# Side-chain substitutions in a nanobody designed against UPF0125 protein JI745_26035

The target is UPF0125 protein JI745_26035 from Burkholderiales.

Target sequence: MANAEPLAIELAYSPKPGKVERWALRLPAGSRVEDAILQSGVLTVHPELVLETLSVGVWGALRALDHPLRDRDRVEVYRPLKVDPKEARRLRYRSHRAKQAR

Starting nanobody, numbered sequentially along the chain: QVQLAETGGGLVQPGGARTLSCAASESLSNLQIMGWYRQAPGKPRELVAEITSAGRTKYGDSLKGRFTISRDNAANTVNLQMNNLAPEDTALYYCNALLRIEDWHYLYWGQGTQVTVSS

Predicted complex (target, then binder):
């Protein structure tokens, strides 16, 4: 049976101030941030989380969902911001103007 | 430490059906989530189905209602009924389980069982 060398990943999520839940995961080599989130069951344990709207970090640095993971990485899922439609439009406008800064 | 053992893999003709079973060393009542994932060569591992301790289910988007996950508490297994199998369903199928102890969640994987759909 083929067996990829697994990554040992920690995922953390704080559902409210003062409380942190942690996940100890073993994921296939080549897994990305999205894979950790989806395979951990965090979205099922905390059904209010929506993958498309999450901000996530790896060792404290914001990362895209397609960011590749390394053994012993720590993935941090941040509490969602409550963003009304007016604020969402402002954030998209600012992101559009800032695209050359990348 | 949770041990998971998959059974039921093998060769099947297109259009056929197969049931996979996952036996757990821990009582199913102590596992928050059990699920089935699959991985074809060169592709990422993807969700097939999961079931919570409360009985809520979730399925992968690509399955078109062909697969059903269920709990069998008497056998201490979680089963995956697969119907109308096609070559694209060929993959190594893994069981997993999520155990919670206090503020920690521990994800365990089985060794996997191969399902091969060929004419």
């Amino acid at each position: 049976m083929a067996n990829a060398e697994p990554l040992a990943i920690e995922l953390a999520y704080s559902p409210k101030p003062g409380k942190v839940e942690r996940w100890a995961l073993r994921l296939p080599a080549g897994s990305r941030v999205e894979d950790a989130i989806l395979q951990s069951g965090v979205l099922t344990v905390h059904p209010e989380l929506v993958l498309e709207t999450l901000s996530v970090g790896v060792w404290g640095a914001l990362r895209a969902l397609d960011h590749p993971l390394r053994d012993r990485d720590r993935v941090e899922v941040y509490r969602p911001l409550k963003v009304d439609p007016k604020e969402a439009r402002r954030l998209r406008y600012r992101s559009h103007r800032a695209k050359q800064a990348r | 430490q949770v041990q998971l053992a998959e059974t039921g893999g093998g060769l099947v003709q297109p259009g056929g059906a197969r049931t996979l079973s996952c036996a757990a060393s821990e009582s199913l009542s102590n596992l928050q989530i059990m699920g089935w994932y699959r991985q074809a060569p060169g592709k990422p591992r993807e969700l097939v189905a999961e079931i919570t301790s409360a009985g809520r289910t979730k399925y992968g988007d690509s399955l078109k209602g062909r697969f059903t996950i269920s709990r069998d508490n008497a056998a201490n297994t979680v089963n995956l009924q697969m119907n109308n199998l096609a070559p694209e369903d060929t993959a190594l199928y893994y069981c997993n389980a999520l155990l919670r102890i206090e503020d920690w969640h521990y994800l365990y994987w089985g060794q996997g069982t191969q399902v091969t759909v060929s004419s």

All structures and binding changes described here are computed predictions, not laboratory measurements.

1. The first mutant changes Trp104 to Tyr, His105 to Glu and Tyr106 to Val in the binder's CDR3, and is predicted to be strongly deleterious. It cannot be placed reliably on the target. The original residues lie along the target strand from Glu21 to Ala24, where His105 hydrogen-bonds to Glu21 and to the backbone of Arg22 and Ala24. A glutamate might be repelled by Glu21, although the substitutions cannot be judged separately.

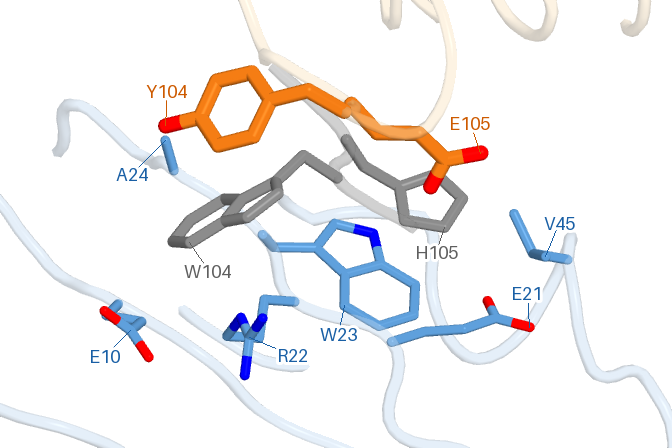
His105 to Glu and Trp104 to Tyr near target Glu21 to Ala24, overlaid on the earlier pose, with old side chains gray, new ones orange and target residues blue. Each close-up shows one of several predicted models, with close polar atoms joined by dashes; the text follows the consensus of the predictions, so the two can differ.

2. Changing Ile33 to Val in CDR1, with His105 to Asp and Leu107 to Phe in CDR3, is expected to hurt greatly. The binding mode again becomes uncertain. In the working design, still the starting sequence, Ile33 rests against target Gly41 and Thr44, while Leu107 touches target Leu25 and pairs with the backbone of Ala24. An acid at 105 is shared with the previous mutant, making it a plausible but unproven cause.

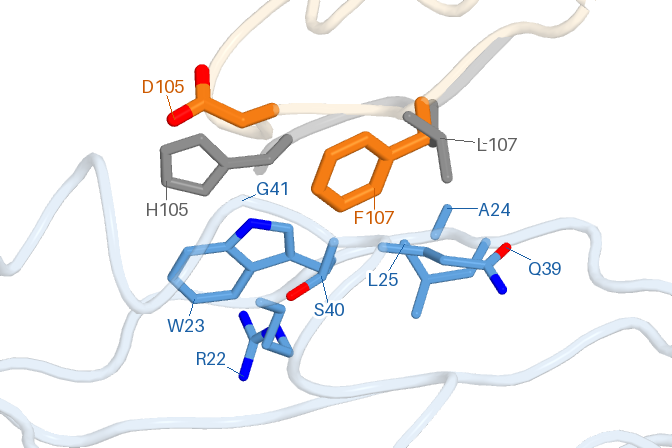
Leu107 to Phe and His105 to Asp near target Arg22 to Leu25 and Gln39 to Gly41, overlaid on the earlier pose.

3. With Arg100 to Lys in CDR3, the mutant is expected to be a weaker binder. Arginine forms a salt bridge with target Glu21, whereas lysine only grazes it. The binder's His105 also loses its hydrogen bond to Glu21 and its contact with Val45. Positive charge alone seems insufficient, perhaps because the bridge needs arginine's longer reach and broad guanidinium group.

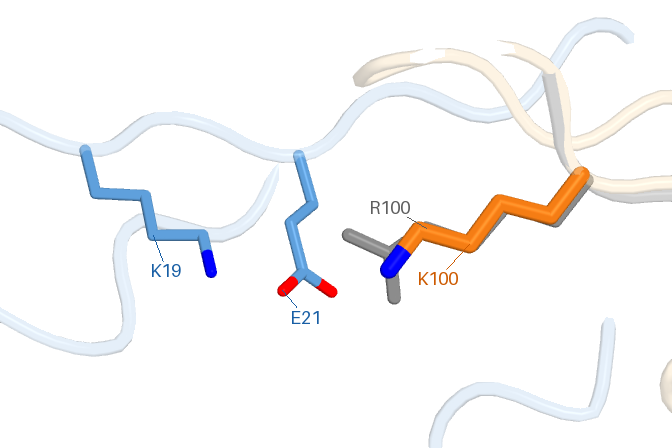
Arg100 to Lys, with target Lys19 and Glu21.

4. The CDR3 substitutions Leu98 to Phe, Asp103 to Asn and Tyr106 to Leu are together predicted to be highly deleterious. Phe98 presses against target Trp23, Leu25 and Ser40, where leucine made little contact. Asn103 exchanges a salt bridge to target Lys19 for a hydrogen bond to the Val20 backbone, and Leu106 largely leaves Ala24. The binder shifts, and both Arg100 and His105 lose their polar links to target Glu21. The bulkier ring may gain its packing by displacing the loop.

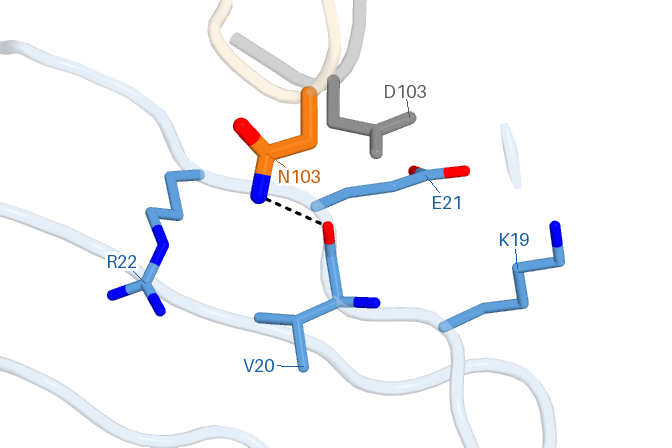
Asp103 to Asn, with target Lys19 to Arg22.

5. Asp103 to Gly, made alone in CDR3, is expected to hurt. The salt bridge with target Lys19 disappears, as does the backbone hydrogen bond with Arg22, and the binder's His105 no longer hydrogen-bonds to Glu21. Since glycine could in principle make the same backbone bond, its loss suggests that added flexibility loosens the loop's pairing with the target strand.

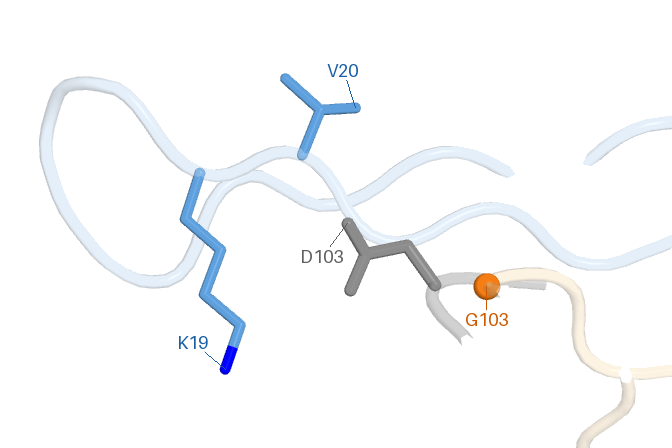
Asp103 to Gly, with target Lys19 and Val20.

6. Replacing Glu50 with Arg in CDR2 is expected to give a much weaker binder. Glutamate hydrogen-bonds to Thr44 on a target helix, but arginine scarcely meets that residue, and the binder's His105 loses its hydrogen bond to Glu21. A carboxylate is a good acceptor for a threonine hydroxyl, a role that arginine's side chain cannot fill.

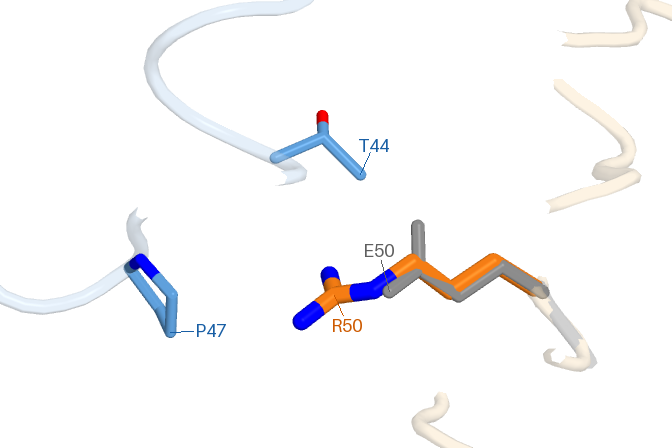
Glu50 to Arg near target Thr44 and Pro47, with the old binder overlaid on the new pose.

7. The mutant combining Arg100 to Phe, Trp104 to Gly and Tyr106 to Leu in CDR3 is predicted to be severely deleterious. No dependable complex emerges. The substitutions remove the charge that pairs with target Glu21, the indole that covers Glu10 and Arg22 to Ala24, and the ring beside Ala24. Any of these losses could contribute, as could the flexibility of glycine.

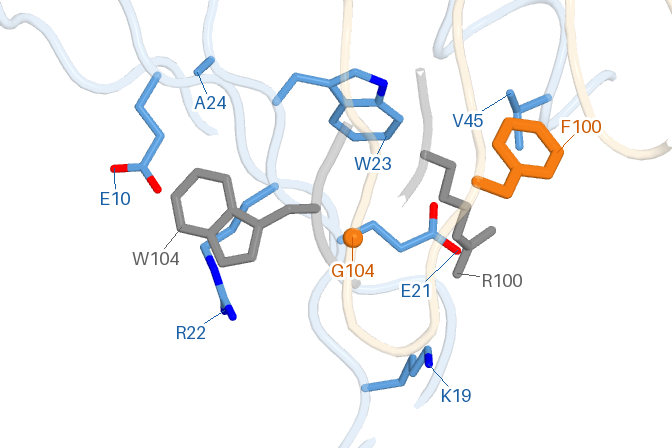
Trp104 to Gly and Arg100 to Phe, with target Glu10, Lys19 and Glu21 to Ala24.

8. When Arg100 to Phe is joined by Asp103 to Gly and Tyr106 to Trp, the CDR3 mutant is expected to bind far more weakly. Phe100 finds no lasting partner, and Gly103 gives up the bonds to target Lys19 and Arg22. Trp106 simply takes over tyrosine's contact with target Ala24, so the larger ring apparently offers little to offset the missing polar interactions.

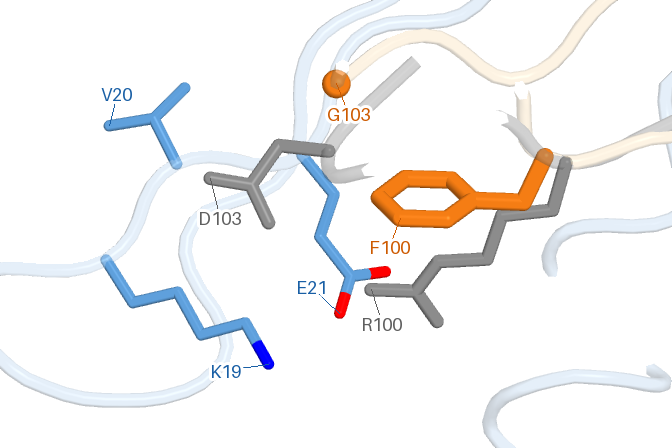
Asp103 to Gly and Arg100 to Phe, with target Lys19 to Glu21.

9. Asp103 to Leu in CDR3 is predicted to be neutral, and is not carried forward. Leucine cannot form the salt bridge with target Lys19, but it lies against Lys19 and Glu21 and keeps the backbone hydrogen bond with Arg22. Set beside the glycine mutant, this implies that the charge at 103 is dispensable when a side chain remains and the backbone stays paired.

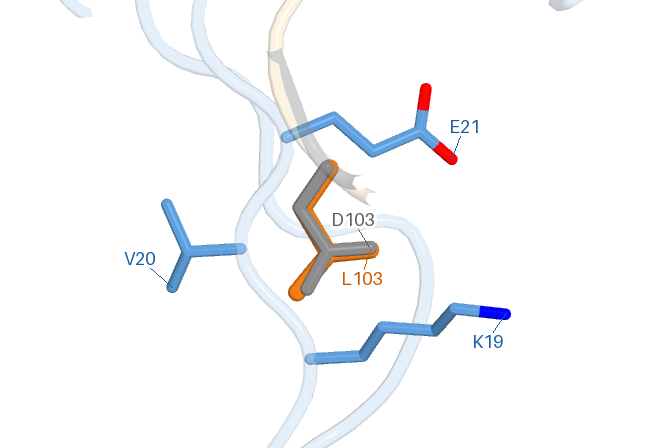
Asp103 to Leu, with target Lys19 to Glu21.

10. Substituting Leu98 to Met, Arg100 to Gly and Asp103 to Glu in CDR3 is expected to hurt considerably. Met98 remains as marginal to the interface as leucine. Glu103 keeps its backbone bond and forms a salt bridge with target Arg22 in place of Lys19. Gly100, however, has no persistent contact, and the binder's His105 loses its hydrogen bond to target Glu21. Leaving Glu21 without these partners is a likely reason for the decline.

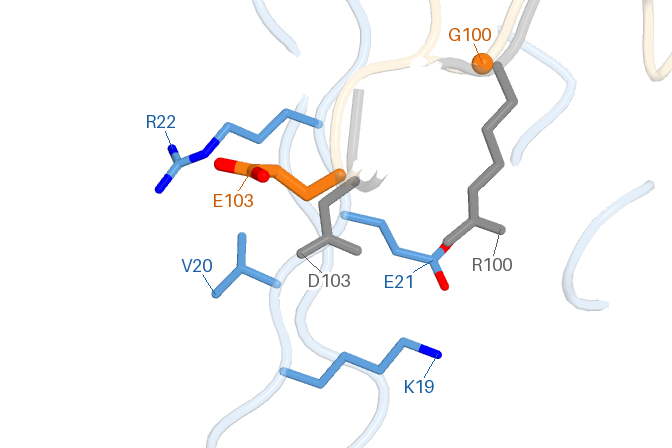
Asp103 to Glu and Arg100 to Gly, with target Lys19 to Arg22.

11. For Gln32 to Asp in CDR1, the predicted effect is strongly deleterious. Glutamine only brushes target Val45, aspartate makes no consistent contact, and the binder's His105 also parts from Val45. These small changes do not explain so large an effect. An unfavorable charge or an altered loop conformation is possible.

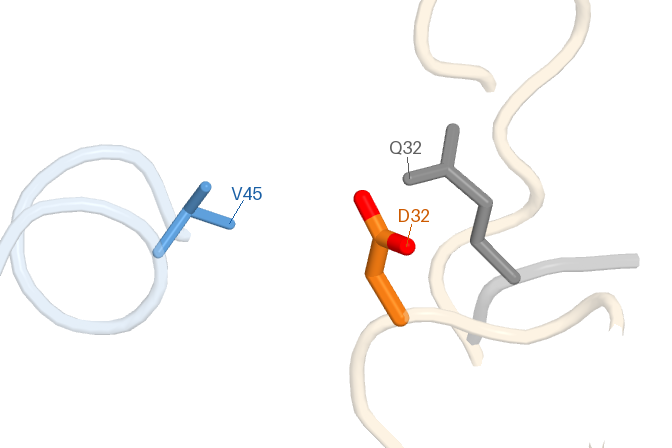
Gln32 to Asp, with target Val45.

12. Asp103 to Gln, Trp104 to Tyr and Leu107 to Ser in CDR3 are jointly predicted to be beneficial, and this mutant becomes the working design. Gln103 and Ser107 retain the backbone bonds to target Arg22 and Ala24, although the Lys19 salt bridge and Leu25 contact are lost, and Tyr104 touches only Arg22. Meanwhile, the binder's framework Arg45 gains hydrogen bonds to target Gln39 and the backbone of Arg26. A smaller residue at 107 may let the framework settle closer, but no substitution can be credited individually.

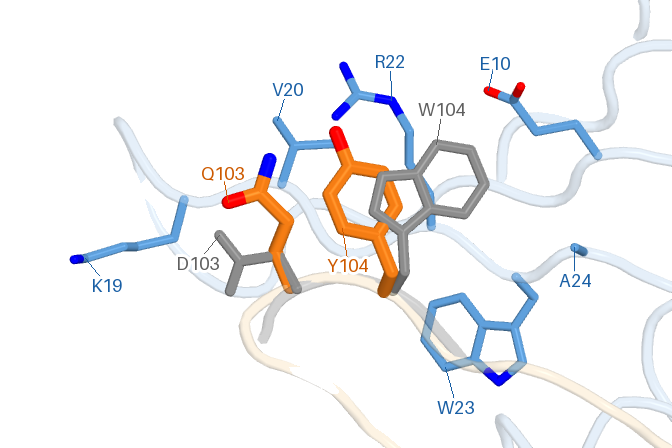
Trp104 to Tyr and Asp103 to Gln, with target Glu10, Lys19, Val20 and Arg22 to Ala24.

13. In the new working design, Glu50 to Ser in CDR2 is expected to hurt badly. The model can no longer settle on a binding mode. Serine is polar, but it is uncharged and probably too short to replace glutamate's hydrogen bond with target Thr44. Together with the arginine mutant, this points to a need for an acceptor with sufficient reach.

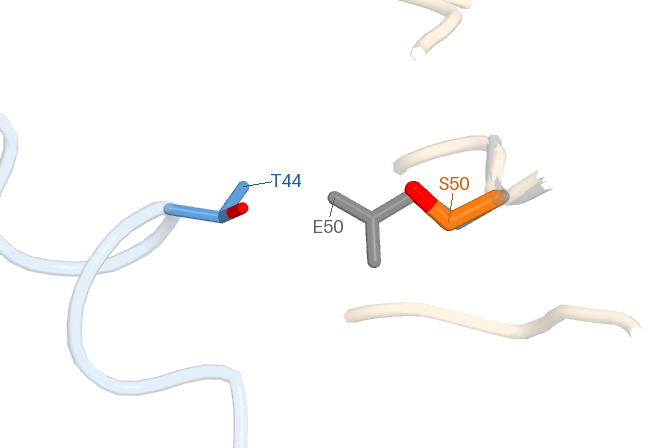
Glu50 to Ser near target Thr44, overlaid on the earlier pose.

14. The CDR1 mutant Gln32 to Arg is expected to be a much weaker binder. Arginine does add a salt bridge with target Glu21 and firmer contact with Val45. However, the binder's His105 loses its hydrogen bond to Glu21, Arg100 loses packing there, and Arg45 loses its backbone bond to target Gln39. The new bridge may compete with existing interactions. As both charges fare poorly at 32, the position appears to suit neutral glutamine.

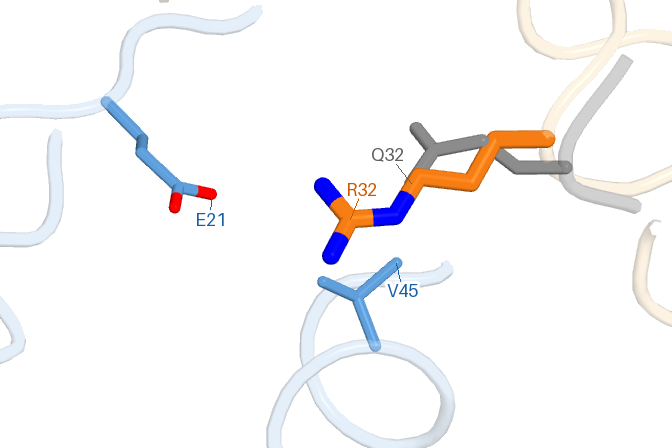
Gln32 to Arg, with target Glu21 and Val45.

15. Arg100 to His, His105 to Asp and Ser107 to Val, combined in CDR3, are predicted to be highly deleterious. The complex cannot be modelled with confidence. Histidine is shorter than arginine and mostly uncharged, so it is a poor replacement in the salt bridge to target Glu21, while Asp105 would bring a like charge near that glutamate. Valine also alters a position that pairs with target Ala24, and the separate effects remain unresolved.

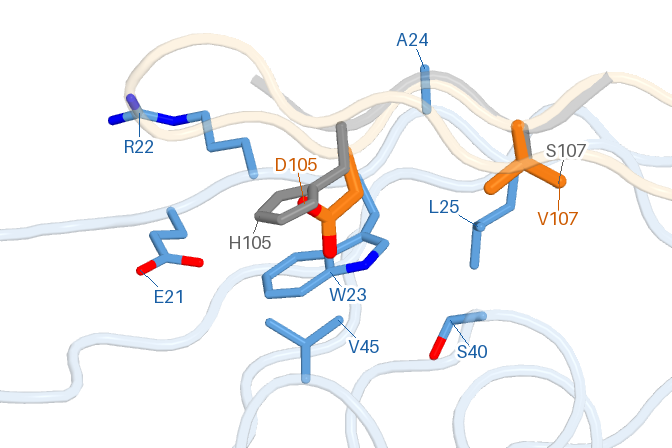
His105 to Asp and Ser107 to Val near target Glu21 to Leu25, Ser40 and Val45, overlaid on the earlier pose.

16. Changing Tyr104 to Glu in CDR3 is predicted to make little difference, and the working design keeps tyrosine. Glutamate stays against target Arg22 and adds a salt bridge to it, while the binder's Ser107 loses its backbone bond with Ala24. The gain and loss may cancel, or an exposed ion pair may simply be worth little in water.

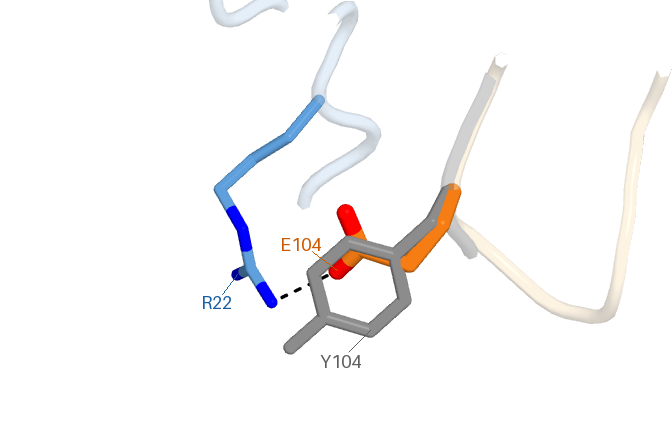
Tyr104 to Glu, with target Arg22.

17. Tyr104 to Trp, which restores the original CDR3 residue, is expected to help and is carried into the working design. Where tyrosine touched only target Arg22, the indole spans Glu10, Arg22, Trp23 and Ala24. The binder's His105, Tyr106 and Ser107 also make contact with target Val45, Ala24 and Leu25, respectively. The broad ring probably seats the loop more fully than tyrosine or glutamate, implying that the earlier gain arose from the substitutions at 103, 107 or both.

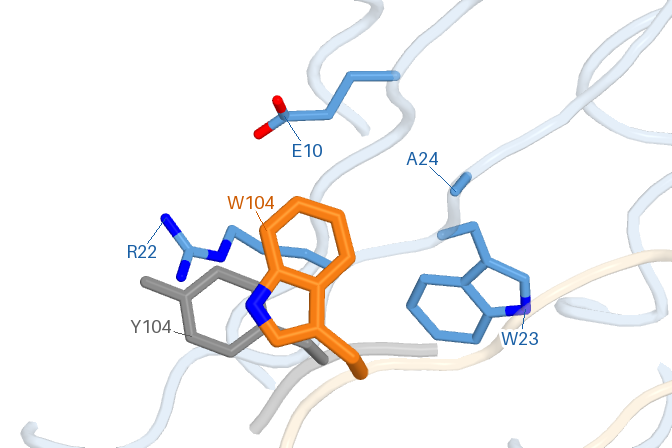
Tyr104 to Trp, with target Glu10 and Arg22 to Ala24.

18. With Ser107 to Val in CDR3, the mutant is expected to bind much more weakly. Valine touches target Leu25 and Ser40 but loses the backbone bond to Ala24. The framework suffers too: the binder's Arg45 and Trp109 lose their hydrogen bonds to the target's Arg26 backbone, and Arg45 its backbone bond to Gln39. Since leucine allowed the Ala24 pairing, branching next to the backbone may matter more than hydrophobicity here.

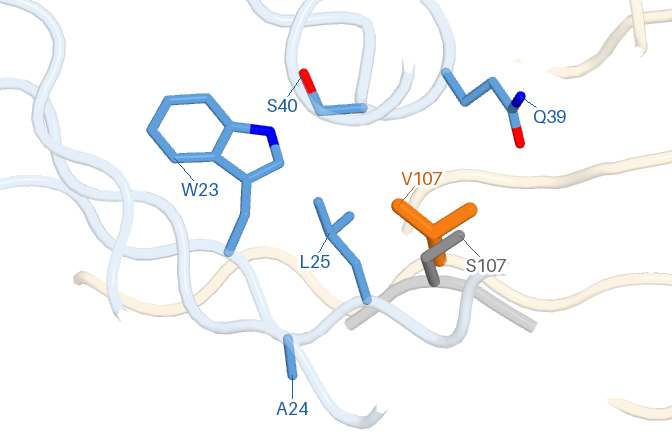
Ser107 to Val, with target Trp23 to Leu25, Gln39 and Ser40.

19. Lys58 to Asn in CDR2 is predicted to be neutral and is not retained. In the working design, lysine only skims target Leu43 and Thr44. Asparagine gains a hydrogen bond to Thr44, while the binder's Ser107 loses contact with target Leu25. The extra bond may add little because the binder's Glu50 already engages that threonine.

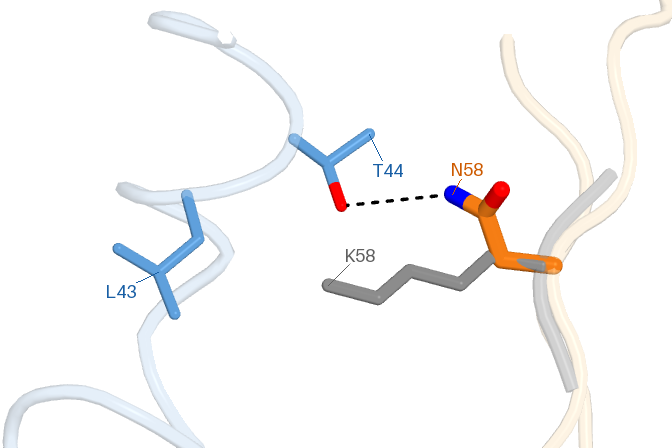
Lys58 to Asn, with target Leu43 and Thr44.

The best design overall is mutant 17, which differs from the start only by Asp103 to Gln and Leu107 to Ser. It is expected to be a much stronger binder than the starting nanobody, and its interface is modelled with confidence.

Final sequence: QVQLAETGGGLVQPGGARTLSCAASESLSNLQIMGWYRQAPGKPRELVAEITSAGRTKYGDSLKGRFTISRDNAANTVNLQMNNLAPEDTALYYCNALLRIEQWHYSYWGQGTQVTVSS

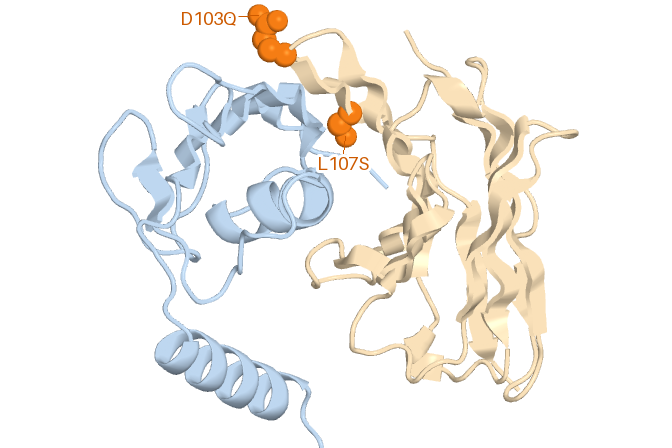
The final complex, with the target pale blue, the binder pale orange and the side chains that differ from the start as orange spheres.

For this target, the predictions favor a CDR3 whose backbone pairs with the strand at Arg22 and Ala24 through binder positions 103, 105 and 107. They favor arginine at 100 to bridge target Glu21, and tryptophan at 104 to cover the strand surface. Histidine at 105 also engages Glu21, though it was never replaced alone. Position 103 needs no charge and accepts leucine or glutamine, while serine at 107 accompanies additional framework contacts. On the target's helical side, the favored arrangement has binder Glu50 bonding to Thr44, with framework Tyr37, Arg45 and Trp109 engaging target Leu38, Gln39 and Arg26.

The predictions disfavor lysine at 100, glycine at 103, valine at 107, arginine or serine at 50, and either charge at 32. Acids at 105 and phenylalanine at 98 are also suspect, although they appear only in combinations. A new salt bridge or hydrogen bond is not in itself expected to help, particularly when it disturbs the existing bonds to the target strand.